# Single mutations in a nanobody directed at KdsC

The starting design is a 116-residue nanobody (VHH) that sits against a patch of helices and loops on its target, the bacterial 3-deoxy-D-manno-octulosonate 8-phosphate phosphatase KdsC. Every structure and binding outcome here is computed, and none has been measured.

Target sequence: MSYKKKLSQITTFIFDVDGVLTDGSVILESSGEMVRTMHTKDGYALQHAVKKGFHIVIISGGSSVMVKKRLEGLGIEHIYLGKDHKLPVLNEHLQKHNISINQVLYMGDDIPDLPCLKEVGVSSCPNDASVEVREVCDYISHINGGKGCVRDVLEQTMRIQNKWMDDDAYSW

Starting binder sequence: QLQLVESGGGLVQAGGSLRLSCTASGSTRPVGWFRQGPGKEREFVAYIGWRSGDTYYADSVKGRFTISRDNAKNTLYLQMNSLKSEDTAVYYCAAQGLDSTEGYVWGKGTRVTVSS

Computed backbone of the complex, before any changes:
Amino acid sequence: MSYKKKLSQITTFIFDVDGVLTDGSVILESSGEMVRTMHTKDGYALQHAVKKGFHIVIISGGSSVMVKKRLEGLGIEHIYLGKDHKLPVLNEHLQKHNISINQVLYMGDDIPDLPCLKEVGVSSCPNDASVEVREVCDYISHINGGKGCVRDVLEQTMRIQNKWMDDDAYSW
Amino acid sequence: QLQLVESGGGLVQAGGSLRLSCTASGSTRPVGWFRQGPGKEREFVAYIGWRSGDTYYADSVKGRFTISRDNAKNTLYLQMNSLKSEDTAVYYCAAQGLDSTEGYVWGKGTRVTVSS
Repeated sequence: MSYKKKLSQITTFIFDVDGVLTDGSVILESSGEMVRTMHTKDGYALQHAVKKGFHIVIISGGSSVMVKKRLEGLGIEHIYLGKDHKLPVLNEHLQKHNISINQVLYMGDDIPDLPCLKEVGVSSCPNDASVEVREVCDYISHINGGKGCVRDVLEQTMRIQNKWMDDDAYSW
Repeated sequence: QLQLVESGGGLVQAGGSLRLSCTASGSTRPVGWFRQGPGKEREFVAYIGWRSGDTYYADSVKGRFTISRDNAKNTLYLQMNSLKSEDTAVYYCAAQGLDSTEGYVWGKGTRVTVSS
């Protein structure tokens, strides 16, 4: 099955945070907080995908109240932070919501994402993902983590499904 | 419609062993085991990747349980060694279809009781 034909079947997107929604950098504050930067083009695409009925899931090893608040503000309801092992979380979530793994697009950037990337319907990564991740992915975005790579895969998928440009696209 | 037949559950003493099996019909294939203990939510136990063949285990069973699959028989196995009272649960087999857009298919479960 071709990559673009696989995209036509996607109902669910799963994203890592660091190195995917962010560039992987943190600002280390004296309080012990680790501050991250997220791209507004990804924010638009995530919110648009939620409005169009896509199931969006976040699975991250990191923990941040501000990351959670940002993602909730985009309408994302399924946020798993502080998770050391991602594949059990993915499997339990898909079981709970009765979602086929064949309809999942997953974007990850580093070795902890490999167990999930090897099993999903469409595996993807940002341009600057680790060598091991790039070697297993169906799609490598030309855009680096935190610079719009999440929008890249959302926009491609939604265009193939004729869900990108419509009346909902012009408003928040 | 029952697409999965689980077997191998029973009563066993702590430290003992059991082997669970799950046979799926035709177009579905078994990929994982979950369990639900008394008063607990259903939890992941083990998974064997359909595409990769790689195995994955919950930390609580790692080193004691072994998942395997016989593709010719369309059967999934869970070898459970060094059983503990905490392993007492109903064990569910999970399967998925080739190119299916449906979610996981579940069996009725098989009960494992570990006595001290």

Numbering is sequential along each chain, with no antibody scheme applied. Binder Phe34, Phe44, Tyr47, Tyr56, Tyr104 and Trp106 lie along the helical stretch from target Leu87 to Gln95. The binder loop from Trp50 to Asp54 meets target Lys118 and Glu119, while the backbone of binder Ser100 and Glu102 hydrogen-bonds to the target loop bearing Ser100 and Asn102.

Each candidate adds one mutation to the working design, the best design up to that point.

## 1. W50Y

Predicted engagement of the target intensifies with W50Y. Binder Tyr50 keeps the backbone hydrogen bond that tryptophan makes to target Glu119. New contacts appear elsewhere: binder Phe34 with target Gln95, binder Phe44 with target Asn91, and binder Asp99 with target Met1. The smaller aromatic ring may let the nanobody settle more closely. W50Y is carried forward.

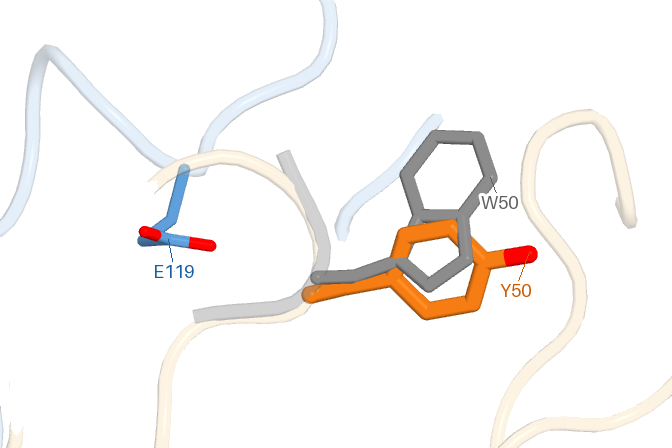
W50Y beside target Glu119, with the old side chain in gray, the new one in orange and the target residue in blue. Dashes in these pictures mark polar contacts in a single prediction; the text goes by what most predictions agree on, which may be fewer bonds.

## 2. R51E

We would expect the R51E variant to bind more weakly than the working design. Binder Arg51 hydrogen-bonds to target Asn102 and Glu119, whereas the glutamate variant cannot be placed reliably. Repulsion between the new carboxylate and target Glu119 is a plausible cause, and arginine stays.

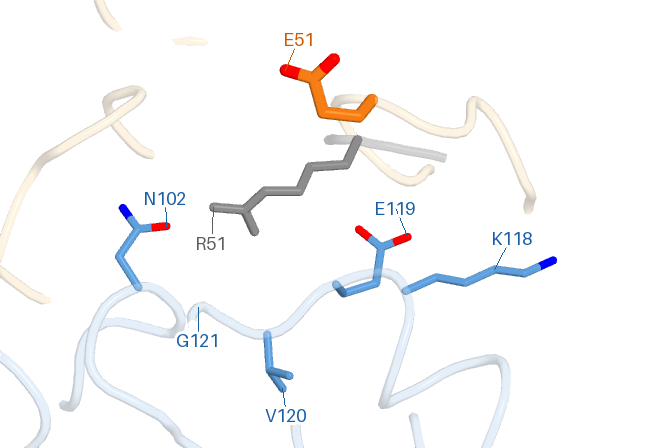
R51E with target Asn102, Lys118, Glu119, Val120 and Gly121.

## 3. Y50K

For Y50K, the computed call is weakened binding relative to the working design. Binder Tyr50 bonds to target Glu119 through its backbone, which lysine could also do, yet no dependable pose emerges. An aromatic side chain may help support this loop, so tyrosine is retained.

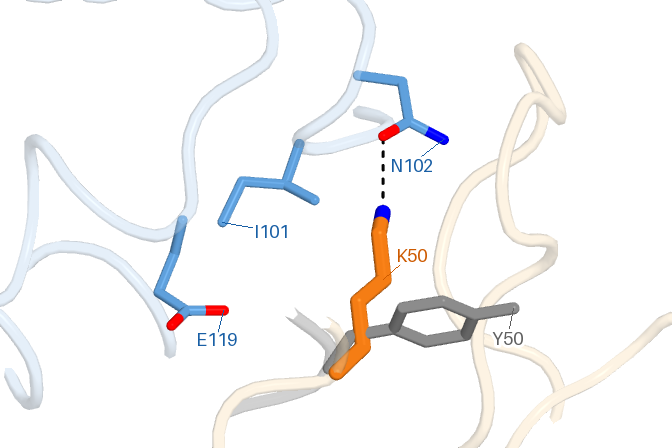
Y50K with target Ile101, Asn102 and Glu119.

## 4. D54T

With D54T, the binder is predicted to bind the target far more readily. Binder Asp54 forms a salt bridge with target Lys118; threonine gives this up and rests against target Leu87 and Pro115. Its methyl group suits these nonpolar residues, and it is less costly to remove from water than a carboxylate.

The surrounding interface also shifts. Binder Arg51 now lies against target Lys118, and binder Tyr56 gains contact with target Pro88 and a hydrogen bond to Asn91. Binder Phe34 leaves target Asn91, Glu92 and Gln95. The gain may reflect both the local packing and this reseating. D54T joins W50Y in the working design.

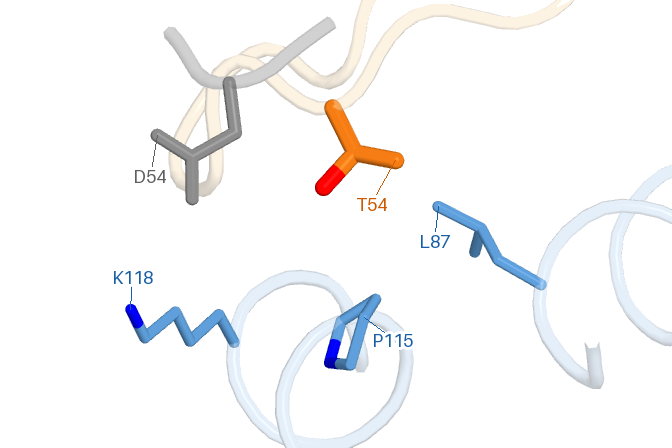
D54T with target Leu87, Pro115 and Lys118.

## 5. S52N

If the binder carries S52N, it is expected to bind far less strongly. Binder Ser52 nestles against target Lys118 and Glu119 and bonds to the latter through both backbone and side chain. Asparagine keeps the hydrogen bonds but loses the packing, as do binder Arg51 and Thr54. The larger amide probably displaces the loop, and new hydrogen bonds to target Asn98 and Asn102 do not compensate. Serine stays.

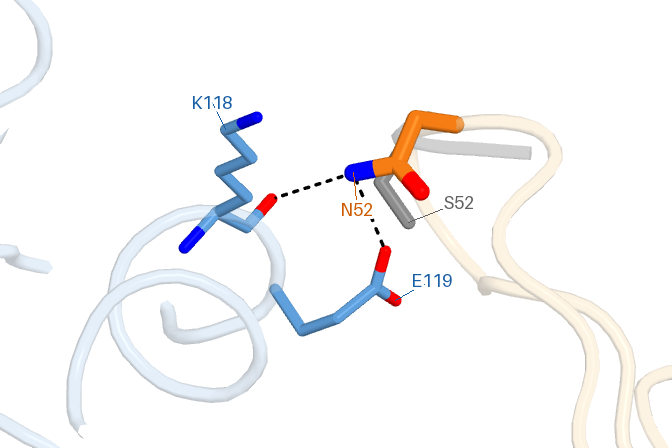
S52N with target Lys118 and Glu119, the old binder laid onto the new pose.

## 6. G103H

The G103H mutant should, by prediction, bind far less avidly than the working design. Binder Gly103 only grazes target Asn98, Ile99 and Ser100, and the histidine variant has no trustworthy placement. The ring may crowd that target loop, or the binder may need glycine's backbone freedom. The mutation is dropped.

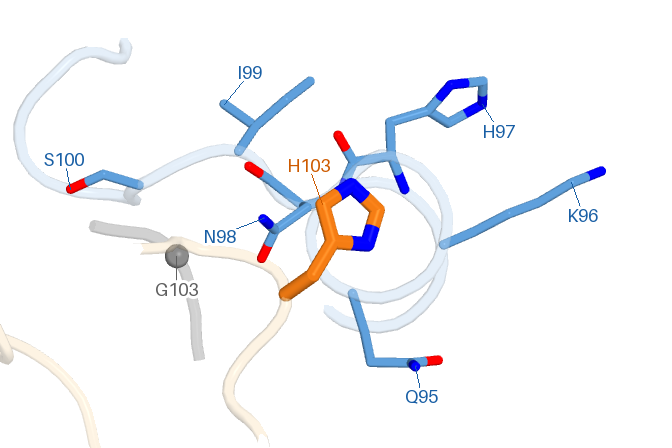
G103H laid onto the earlier design's pose, with target residues Gln95 through Ser100.

## 7. Q96D

Modelled engagement of the target wanes sharply with Q96D. Both glutamine and aspartate contact target Ile101. However, binder Leu98 loses its backbone hydrogen bond to target Asn102 and binder Thr54 leaves target Pro115, although binder Phe34 regains target Gln95. A charge beside a nonpolar isoleucine may be costly enough to unsettle the interface. Glutamine is kept.

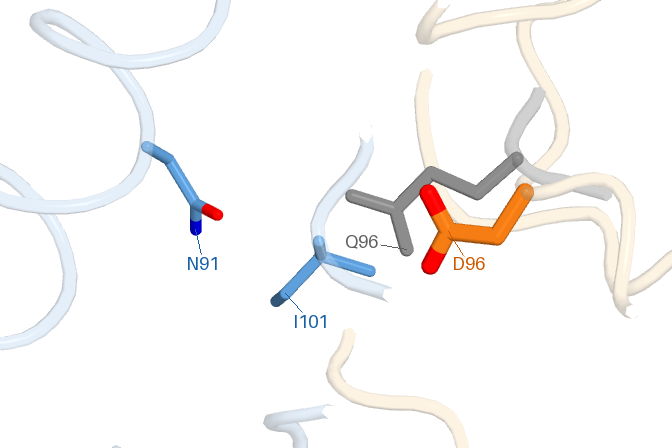
Q96D with target Asn91 and Ile101.

## 8. R51L

For R51L, we would expect much weaker binding than the working design's. Binder Arg51 leans on target Lys118 and makes a backbone hydrogen bond to Glu119. Leucine merely brushes that glutamate, and binder Thr54 loses target Pro115. The branched side chain may hold the backbone out of hydrogen-bonding position. The candidate is set aside.

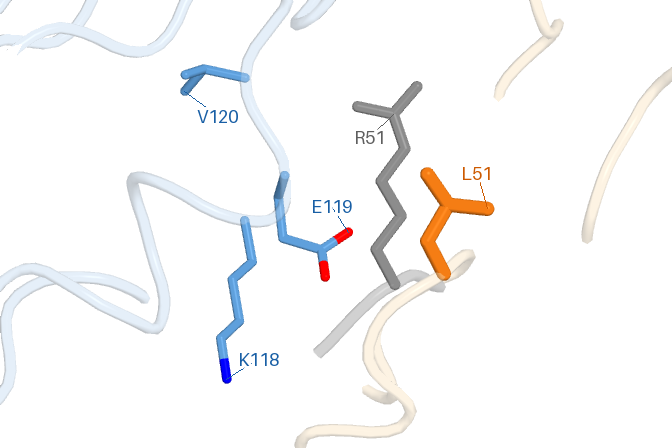
R51L with target Lys118, Glu119 and Val120.

## 9. G53N

The computed call for G53N is essentially unchanged binding. Binder Gly53 has only glancing contact with target Glu119, and asparagine makes no consistent target contact. The position seems to contribute little, and the working design keeps glycine.

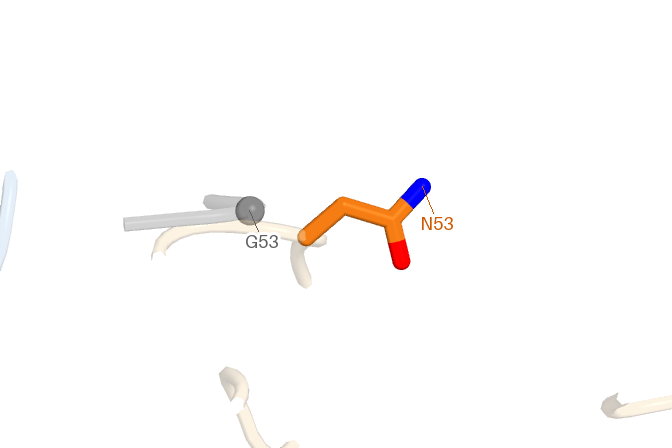
G53N, with no target residue close enough to be drawn.

## 10. Y104H

Bearing Y104H, the binder is predicted to bind far less readily. Binder Tyr104 rests on target Gln95, while the histidine variant's pose is too uncertain to interpret. The smaller, more polar ring may cover this part of the helix less well. Tyrosine remains.

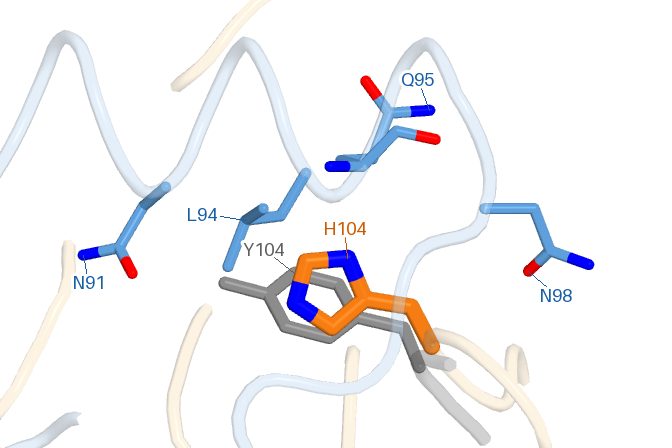
Y104H with target Asn91, Leu94, Gln95 and Asn98.

## 11. R51Y

If R51Y is introduced, the binder is expected to bind about as strongly as before. Binder Tyr51 preserves the backbone hydrogen bond to target Glu119 and lies against that residue instead of Lys118. Binder Thr54 loses target Pro115, evidently at little net cost. A positive charge thus appears dispensable, and the contrast with leucine points to the backbone bond and close packing as what matters. With no clear gain, arginine stays.

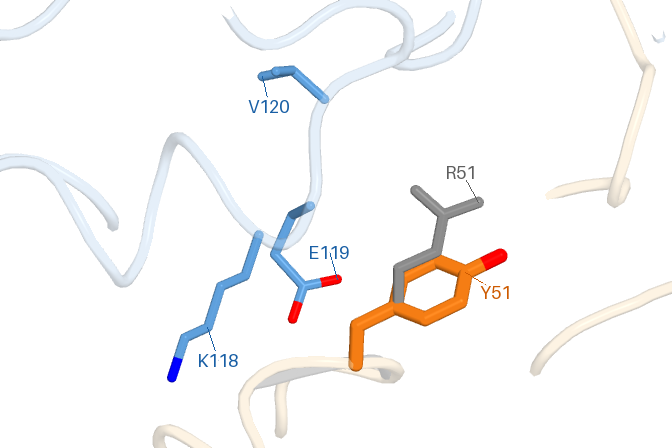
R51Y with target Lys118, Glu119 and Val120.

## 12. E102S

In the model, the E102S mutant should bind much as the working design does. Binder Glu102 bonds to target Ser100 through its backbone, and serine does the same, which probably explains the tolerance. Binder Gln96 loses contact with target Ile101 without an evident penalty. The mutation is not carried forward.

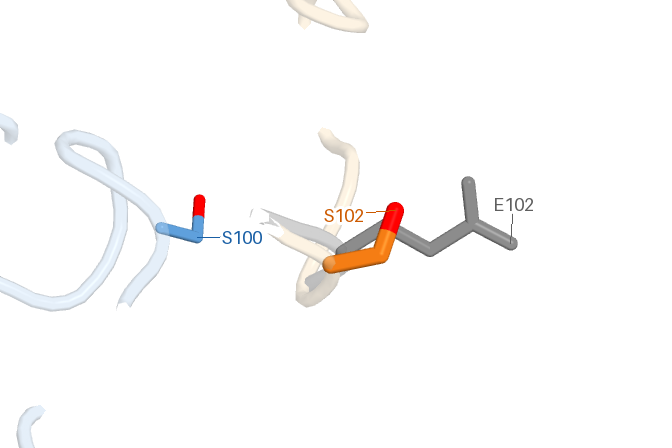
E102S with target Ser100.

## 13. S52W

Predicted engagement of the target falls steeply with S52W. Tryptophan keeps the contact with target Lys118 and the backbone bond to target Glu119, and adds a hydrogen bond to the lysine's backbone. It loses serine's side-chain bond and packing with the glutamate. Binder Arg51 and Thr54 also part from target Lys118 and Pro115, respectively, while binder Phe34 gains target Gln95. Together with S52N, this suggests a site best fitted by a small residue, and serine is retained.

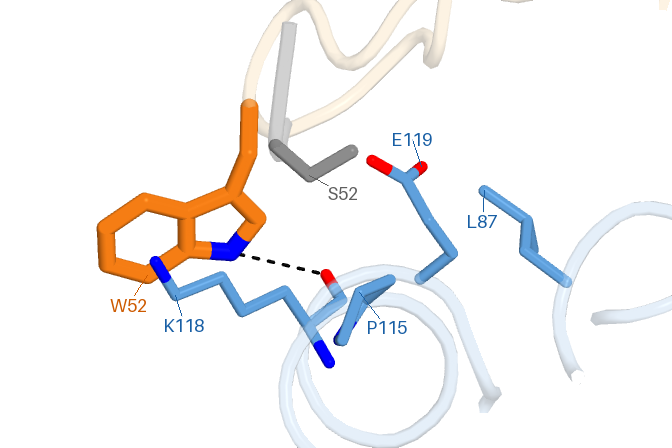
S52W with target Leu87, Pro115, Lys118 and Glu119.

## 14. G49Y

We would expect the G49Y variant to bind far more weakly than the working design. Binder Gly49 scarcely reaches target Glu119, and with tyrosine no reliable complex is obtained. There may be no room for a ring at the base of this loop. Glycine stays.

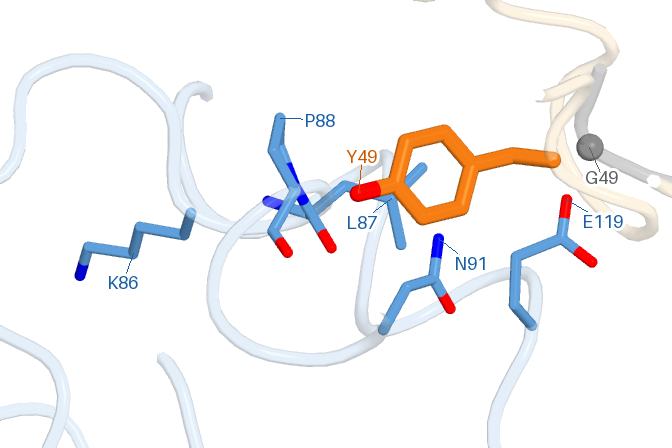
G49Y laid onto the earlier design's pose, with target Lys86, Leu87, Pro88, Asn91 and Glu119.

## 15. S100N

For S100N, the computed call is weakened binding. Binder Ser100 and its asparagine replacement make the same backbone hydrogen bonds to target Ser100 and Asn102, so the contacts do not explain the decline. The mutation is not kept.

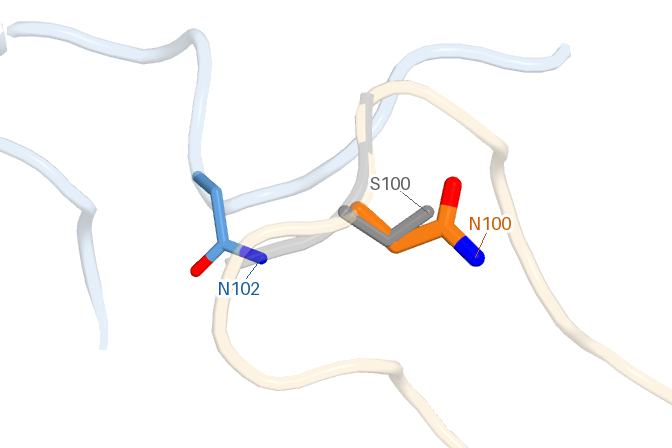
Binder mutation S100N with target Asn102.

## The final design

The best design overall carries W50Y and D54T. It is predicted to bind far better than the starting design, with moderate confidence in the modelled interface.

Final binder sequence: QLQLVESGGGLVQAGGSLRLSCTASGSTRPVGWFRQGPGKEREFVAYIGYRSGTTYYADSVKGRFTISRDNAKNTLYLQMNSLKSEDTAVYYCAAQGLDSTEGYVWGKGTRVTVSS

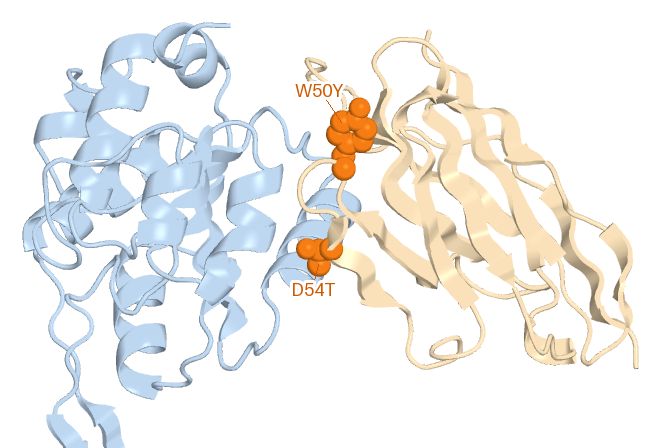
The whole final complex, with the target in pale blue, the binder in pale orange and the side chains changed by W50Y and D54T as orange spheres.

## What this target wants from a binder

The predictions favor a loop fitted closely around target Lys118 and Glu119, with binder positions 50 to 52 hydrogen-bonding to the glutamate through their backbone. Tyrosine does best among the residues tried at 50, arginine or tyrosine serves at 51, and a small serine suits 52.

At binder position 54, threonine against target Leu87 and Pro115 is strongly preferred to a salt-bridging aspartate. Binder Tyr47, Tyr56 and Tyr104 cover the helical stretch from target Leu87 to Gln95, though only Tyr104 is probed by mutation. The target loop around Ser100 and Asn102 is held mainly by the backbone of binder Gly97, Leu98, Ser100 and Glu102, with neutral glutamine preferred at binder position 96.

On the binder, the predictions tolerate asparagine at 53 and serine at 102. They disfavor acidic residues at 51 and 96, lysine at 50, leucine at 51, asparagine at 100, histidine at 104, and added bulk at Gly49, Ser52 and Gly103.